# Designing a minibinder for a PilZ domain-containing protein

The target is a PilZ domain-containing protein from Archangiaceae.

Target sequence: MDLSVWLTNFRELHERARRRLHTSDERALYLEAREQLARSLLAAQGQNVQPGATARRSFRVPKGMHVDVSFRAGAVRSRTLDISSGGFSCLMGGAPGEGTLSGFALWLPGQDEAPVVGRARIVAATPPSEQGNQRVSFTFENVSDEDHERLEMLIFDLALGYIVA

Starting binder: MGLKVMSKIFKKLEKVFKKSEKKWDEAIDKFAEKIGDGDYSDEEIDKALENEIGKSWSEAFKELIKMEKK

All structures and binding outcomes here come from computer prediction, not measurement.

## Helix 2 and its approach

What does D25->Y + D37->T do to the starting binder, our first reference? The candidate is predicted to bind far worse and is discarded. Binder D25 forms salt bridges with target R56 and R135, while binder D37 hydrogen-bonds to target S129 and N133. Losing these polar anchors may be costly, but the candidate cannot be placed reliably, and neither mutation can be singled out.

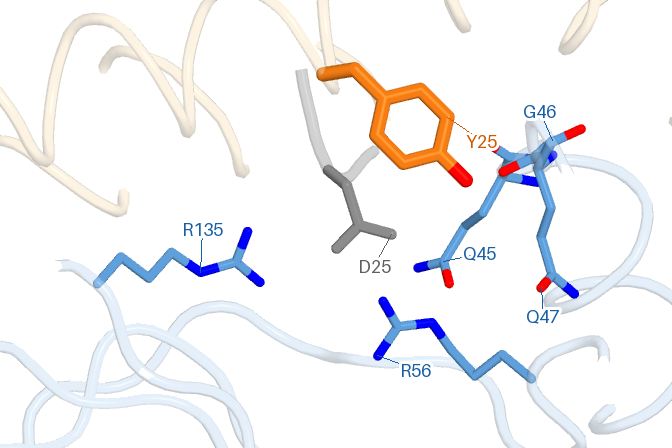
D25->Y, overlaid on the earlier pose near target R56 and R135, with the old side chain gray, the new one orange and target residues blue. These views use one predicted model apiece and draw its polar contacts as dashes; the text counts only contacts that most of the models share.

How does K22->G, at the end of helix 1, fare? It is predicted to bind better and becomes the reference. Lysine and glycine both merely graze target Q45, so direct contact does not explain the gain. Glycine may ease the turn into helix 2.

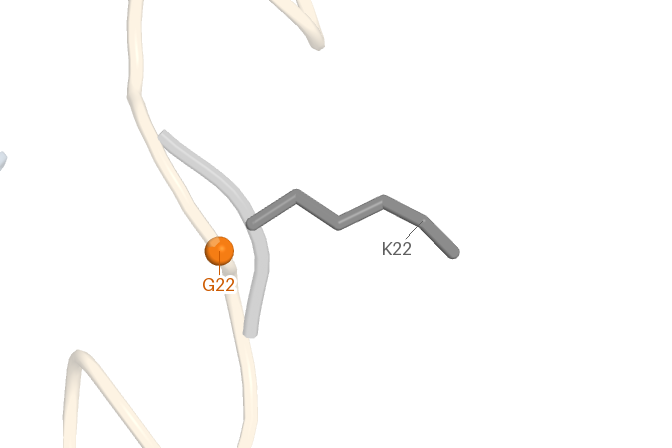
K22->G, with no target residue near enough to draw.

## Helix 3 and its neighbors

What happens with W57->Y? Predicted binding is about the same, so the reference stays. The tryptophan lies against target L41, Q45, F59 and Y162, whereas the smaller tyrosine keeps only Y162. The full bulk of tryptophan seems dispensable.

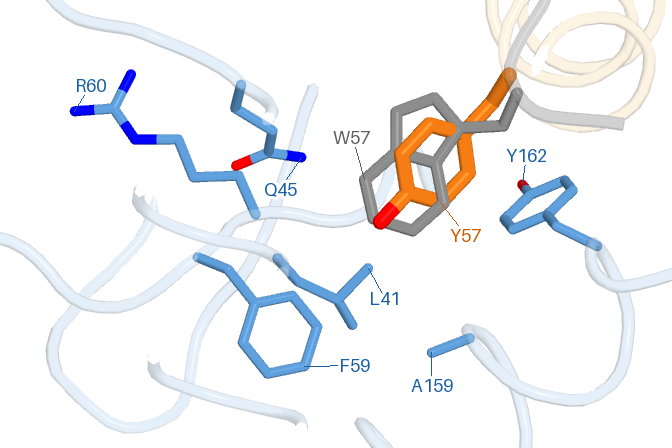
W57->Y among target L41, Q45, F59 and Y162.

What about D29->Y + L49->R? This pair is predicted to bind far worse and is dropped. Binder D29 pairs with target R135, and binder L49 rests on target P62, K63 and L81. Tyrosine removes a complementary charge, and arginine brings a positive one beside the target's lysine. Either could hurt, but no dependable pose emerges to tell.

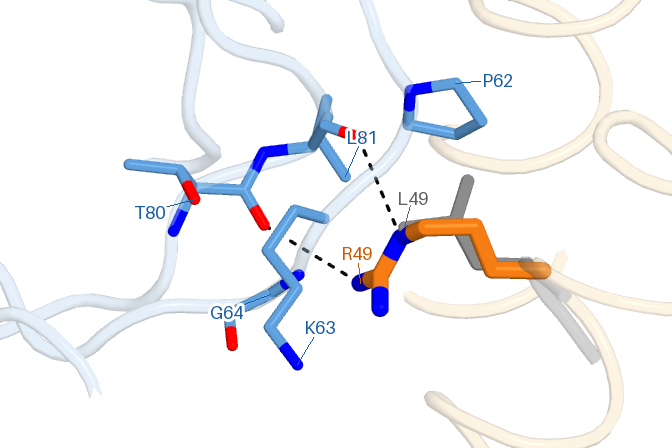
L49->R near target P62, K63 and L81.

How does E68->D affect the end of helix 3? The prediction is for worse binding, leaving the reference unchanged. Both acids sit near the like-charged target D2 and hydrogen-bond to the backbone of target L3. Aspartate loses packing against L3, and distant hydrogen bonds also disappear, so the cause may not be local.

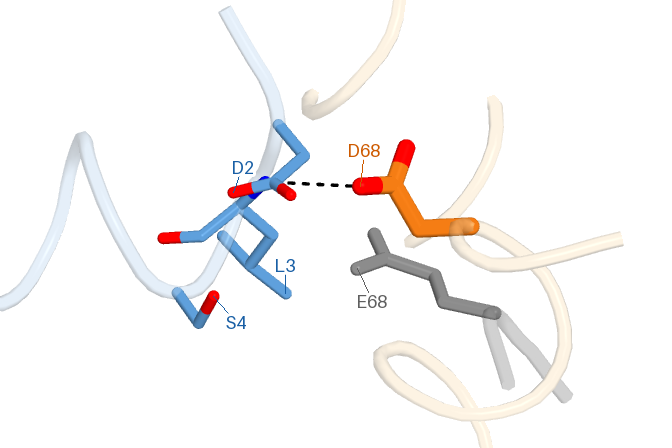
E68->D beside target D2, L3 and S4.

Where does L13->Y + D46->E lead? It is predicted to bind worse and is set aside. The binder's light touch on target L41 and A44 disappears with Y13. Binder E46 trades a salt bridge to target R79 for one to K63, adding a hydrogen bond to the G64 backbone. New polar contacts evidently do not guarantee a gain.

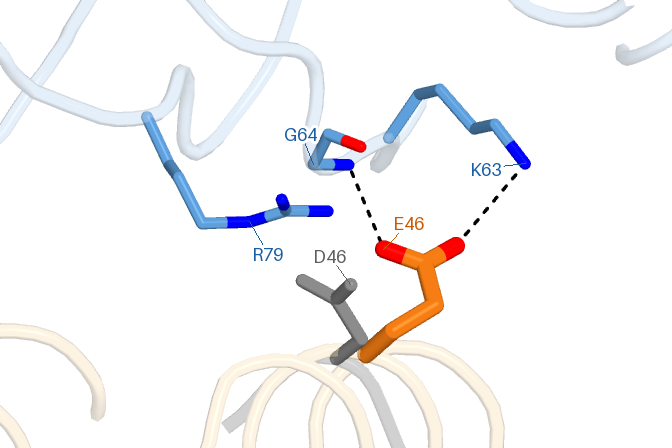
D46->E near target K63, G64 and R79.

What comes of G54->A + E68->D? The candidate is predicted to bind better, and both mutations enter the reference. Binder A54 packs against target Y162, which glycine only brushes, while binder D68 keeps the glutamate's contacts this time. Since E68->D alone is unfavorable, alanine probably supplies the gain, through its methyl group or by steadying the helix.

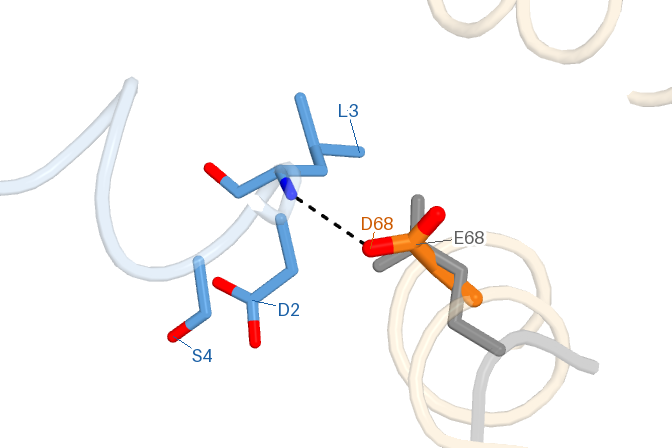
E68->D next to target D2, L3 and S4.

## Helix 2 and the end of helix 1

What does G22->M + G36->N change? Predicted binding hardly moves, and the reference stands. Binder M22 finds no lasting partner. Binder N36 keeps the backbone hydrogen bond to target N133 and adds packing on target S129 and N133, with no net benefit. Neither glycine appears essential, which weakens the idea that the turn needs one.

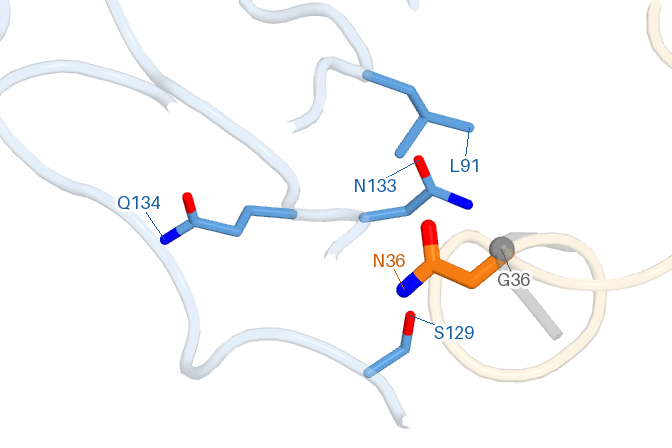
G36->N beside target S129 and N133.

How does E21->L + D29->N compare? Better binding is predicted, and this becomes the reference. Binder L21 packs on target Q45, where glutamate has no stable contact. Binder N29 stays against target T126 and replaces the salt bridge to R135 with a hydrogen bond. Elsewhere, binder F17 gains hydrophobic contact with target L41 and I163.

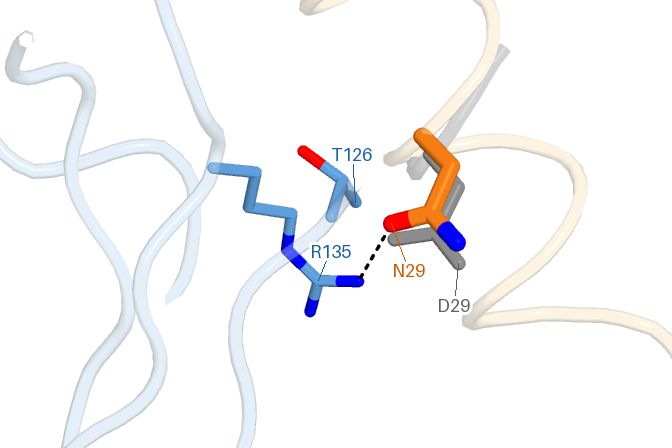
D29->N near target T126 and R135.

What follows from I28->A + N29->D? The candidate is predicted to bind far worse and is rejected. Binder D29 restores the salt bridge to target R135, but binder A28 no longer reaches target L81. Binder W24 also loses its packing on target R60 and V61.

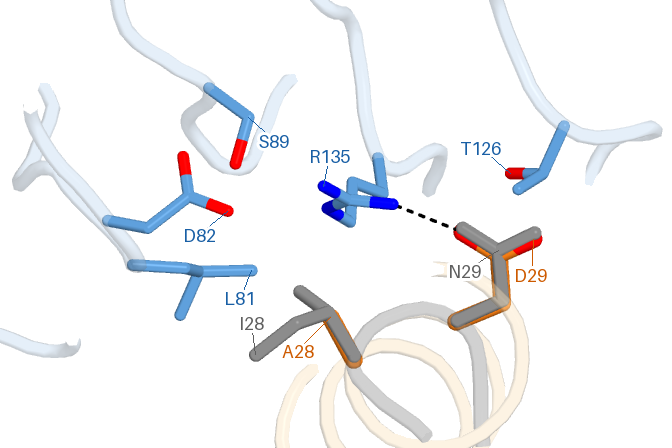
I28->A + N29->D near target L81, T126 and R135.

And N29->D alone? It is predicted to bind about as well as the reference, which keeps N29. A salt bridge and a hydrogen bond to target R135 seem to serve equally. That points to I28->A as the cause of the preceding loss, probably through lost hydrophobic packing, and to E21->L as the source of the gain before it.

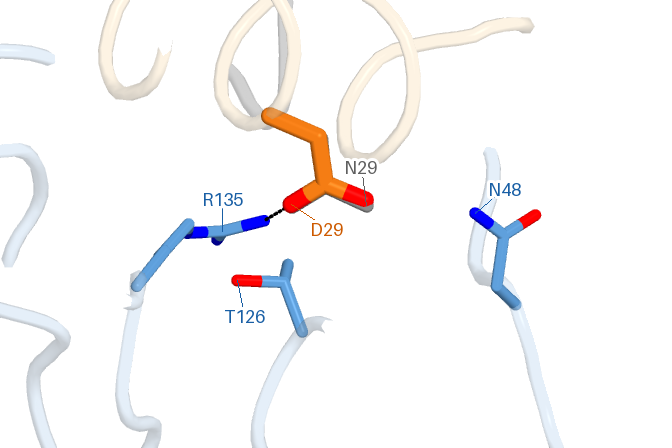
N29->D beside target T126 and R135.

## Helix 1 and the aromatic contacts

What is the effect of G2->S + W57->Y? This candidate is predicted to bind better and takes over as the reference. Binder position 2 has no steady target contact either way. Binder Y57 gives up target L41, F59 and A159, keeps V61, Y162 and I163, and hydrogen-bonds to the R60 backbone. That bond may help, but W57->Y alone is neutral in the earlier setting, so the credit is unresolved.

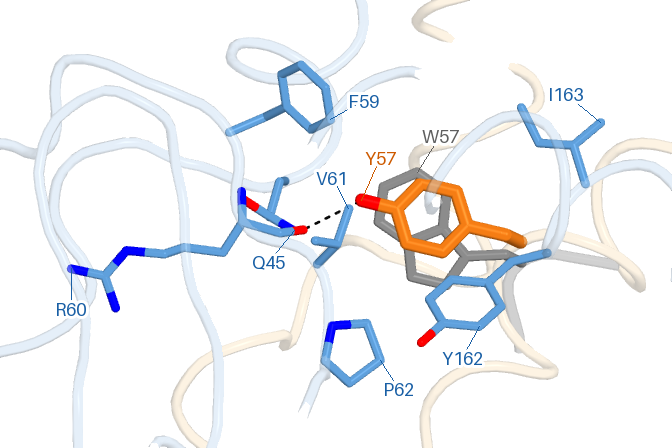
W57->Y among target R60, V61, Y162 and I163.

What does L3->A + V5->L do? Binding is predicted to be essentially unchanged, so neither mutation is kept. Neither binder position holds a contact with the target before or after, which probably explains the tolerance.

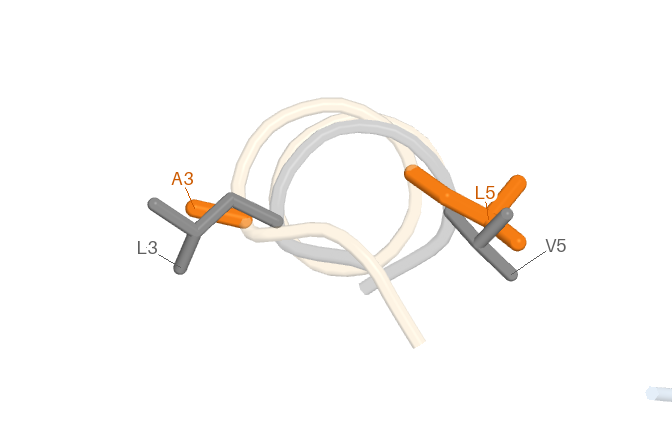
L3->A + V5->L, with no target residue close enough to show.

How does W24->F + F61->L turn out? It is predicted to bind worse, and the reference remains. Binder F24 preserves the packing on target Q45, R60, V61 and P62 but cannot donate tryptophan's hydrogen bond to D82. Binder L61 keeps target I163 while losing S4, L7 and V164. Either loss could matter.

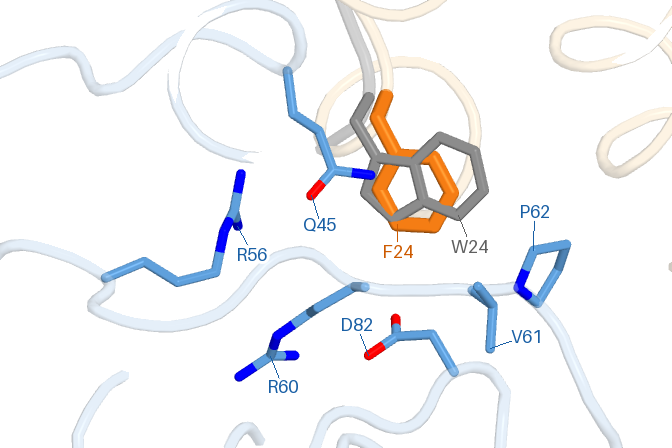
W24->F near target R60, V61, P62 and D82.

What about the charge reversal K12->E? Predicted binding stays level, and the reference retains K12. Both side chains lean on target L3, presumably through their hydrocarbon portions, so the charge seems unimportant.

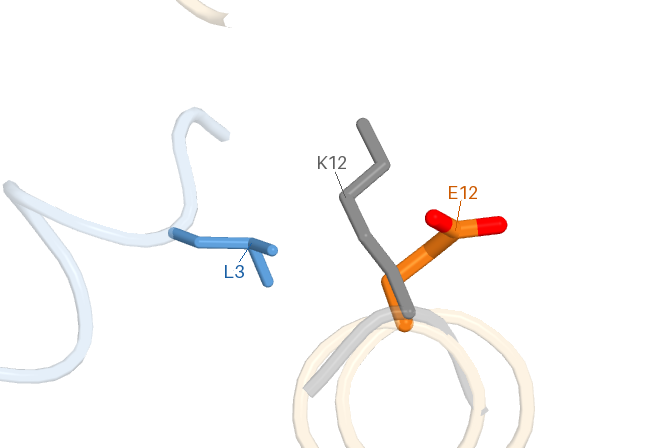
K12->E beside target L3.

What results from F17->L + A32->V? Far worse binding is predicted, and the pair is discarded. Binder F17 reaches target L7, L41 and I163, whereas L17 contacts A44 instead, and binder L13 loses target L37 and S40. Binder V32 packs on target L81, which alanine only skims. A vacated hydrophobic patch is a plausible cause, though crowding by valine cannot be excluded.

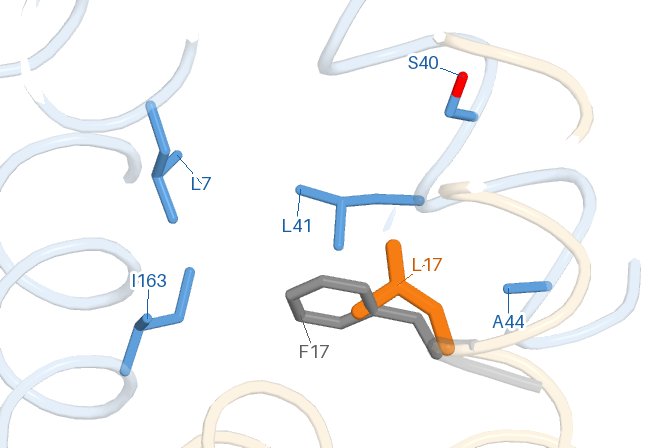
F17->L among target L7, L41, A44 and I163.

How does I9->S + W24->Y fare? It is predicted to bind much like the reference, which stays. Binder position 9 is peripheral with either residue. Binder Y24 keeps most of the ring packing and the hydrogen bond to target D82, suggesting that an aromatic donor suits this site.

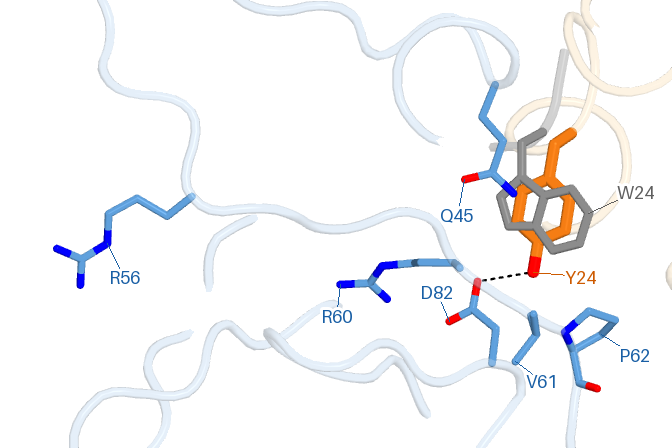
W24->Y near target R60, P62 and D82.

## The whole interface

The best design carries G2->S + E21->L + K22->G + D29->N + G54->A + W57->Y + E68->D. It is predicted to bind far better than the start, with a confidently modelled interface.

Final binder: MSLKVMSKIFKKLEKVFKKSLGKWDEAINKFAEKIGDGDYSDEEIDKALENEIAKSYSEAFKELIKMDKK

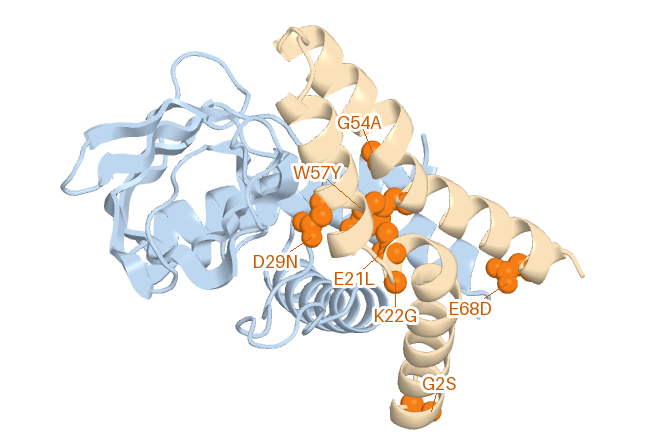
The final complex, with the target pale blue, the binder pale orange and side chains that differ from the start as orange spheres.

The predictions favor a hydrophobic core, with binder F17 and F61 covering target L7 and I163, binder I28 on target L81, and binder L21 on target Q45. They also favor alanine at binder position 54, against target Y162, and tyrosine or tryptophan at 57. Binder position 24 appears to suit an aromatic ring that can hydrogen-bond to target D82.

Around this core, the favored designs keep binder D25 by target R56 and R135, binder D37 by target S129, and either asparagine or aspartate at binder position 29. Binder positions 3, 5, 9 and 12 look permissive.

The predictions argue most clearly against shrinking binder I28. Shrinking binder F17 or F61, putting tyrosine at 25 or 29, and placing arginine at 49 also look risky, although each is tested only alongside another mutation.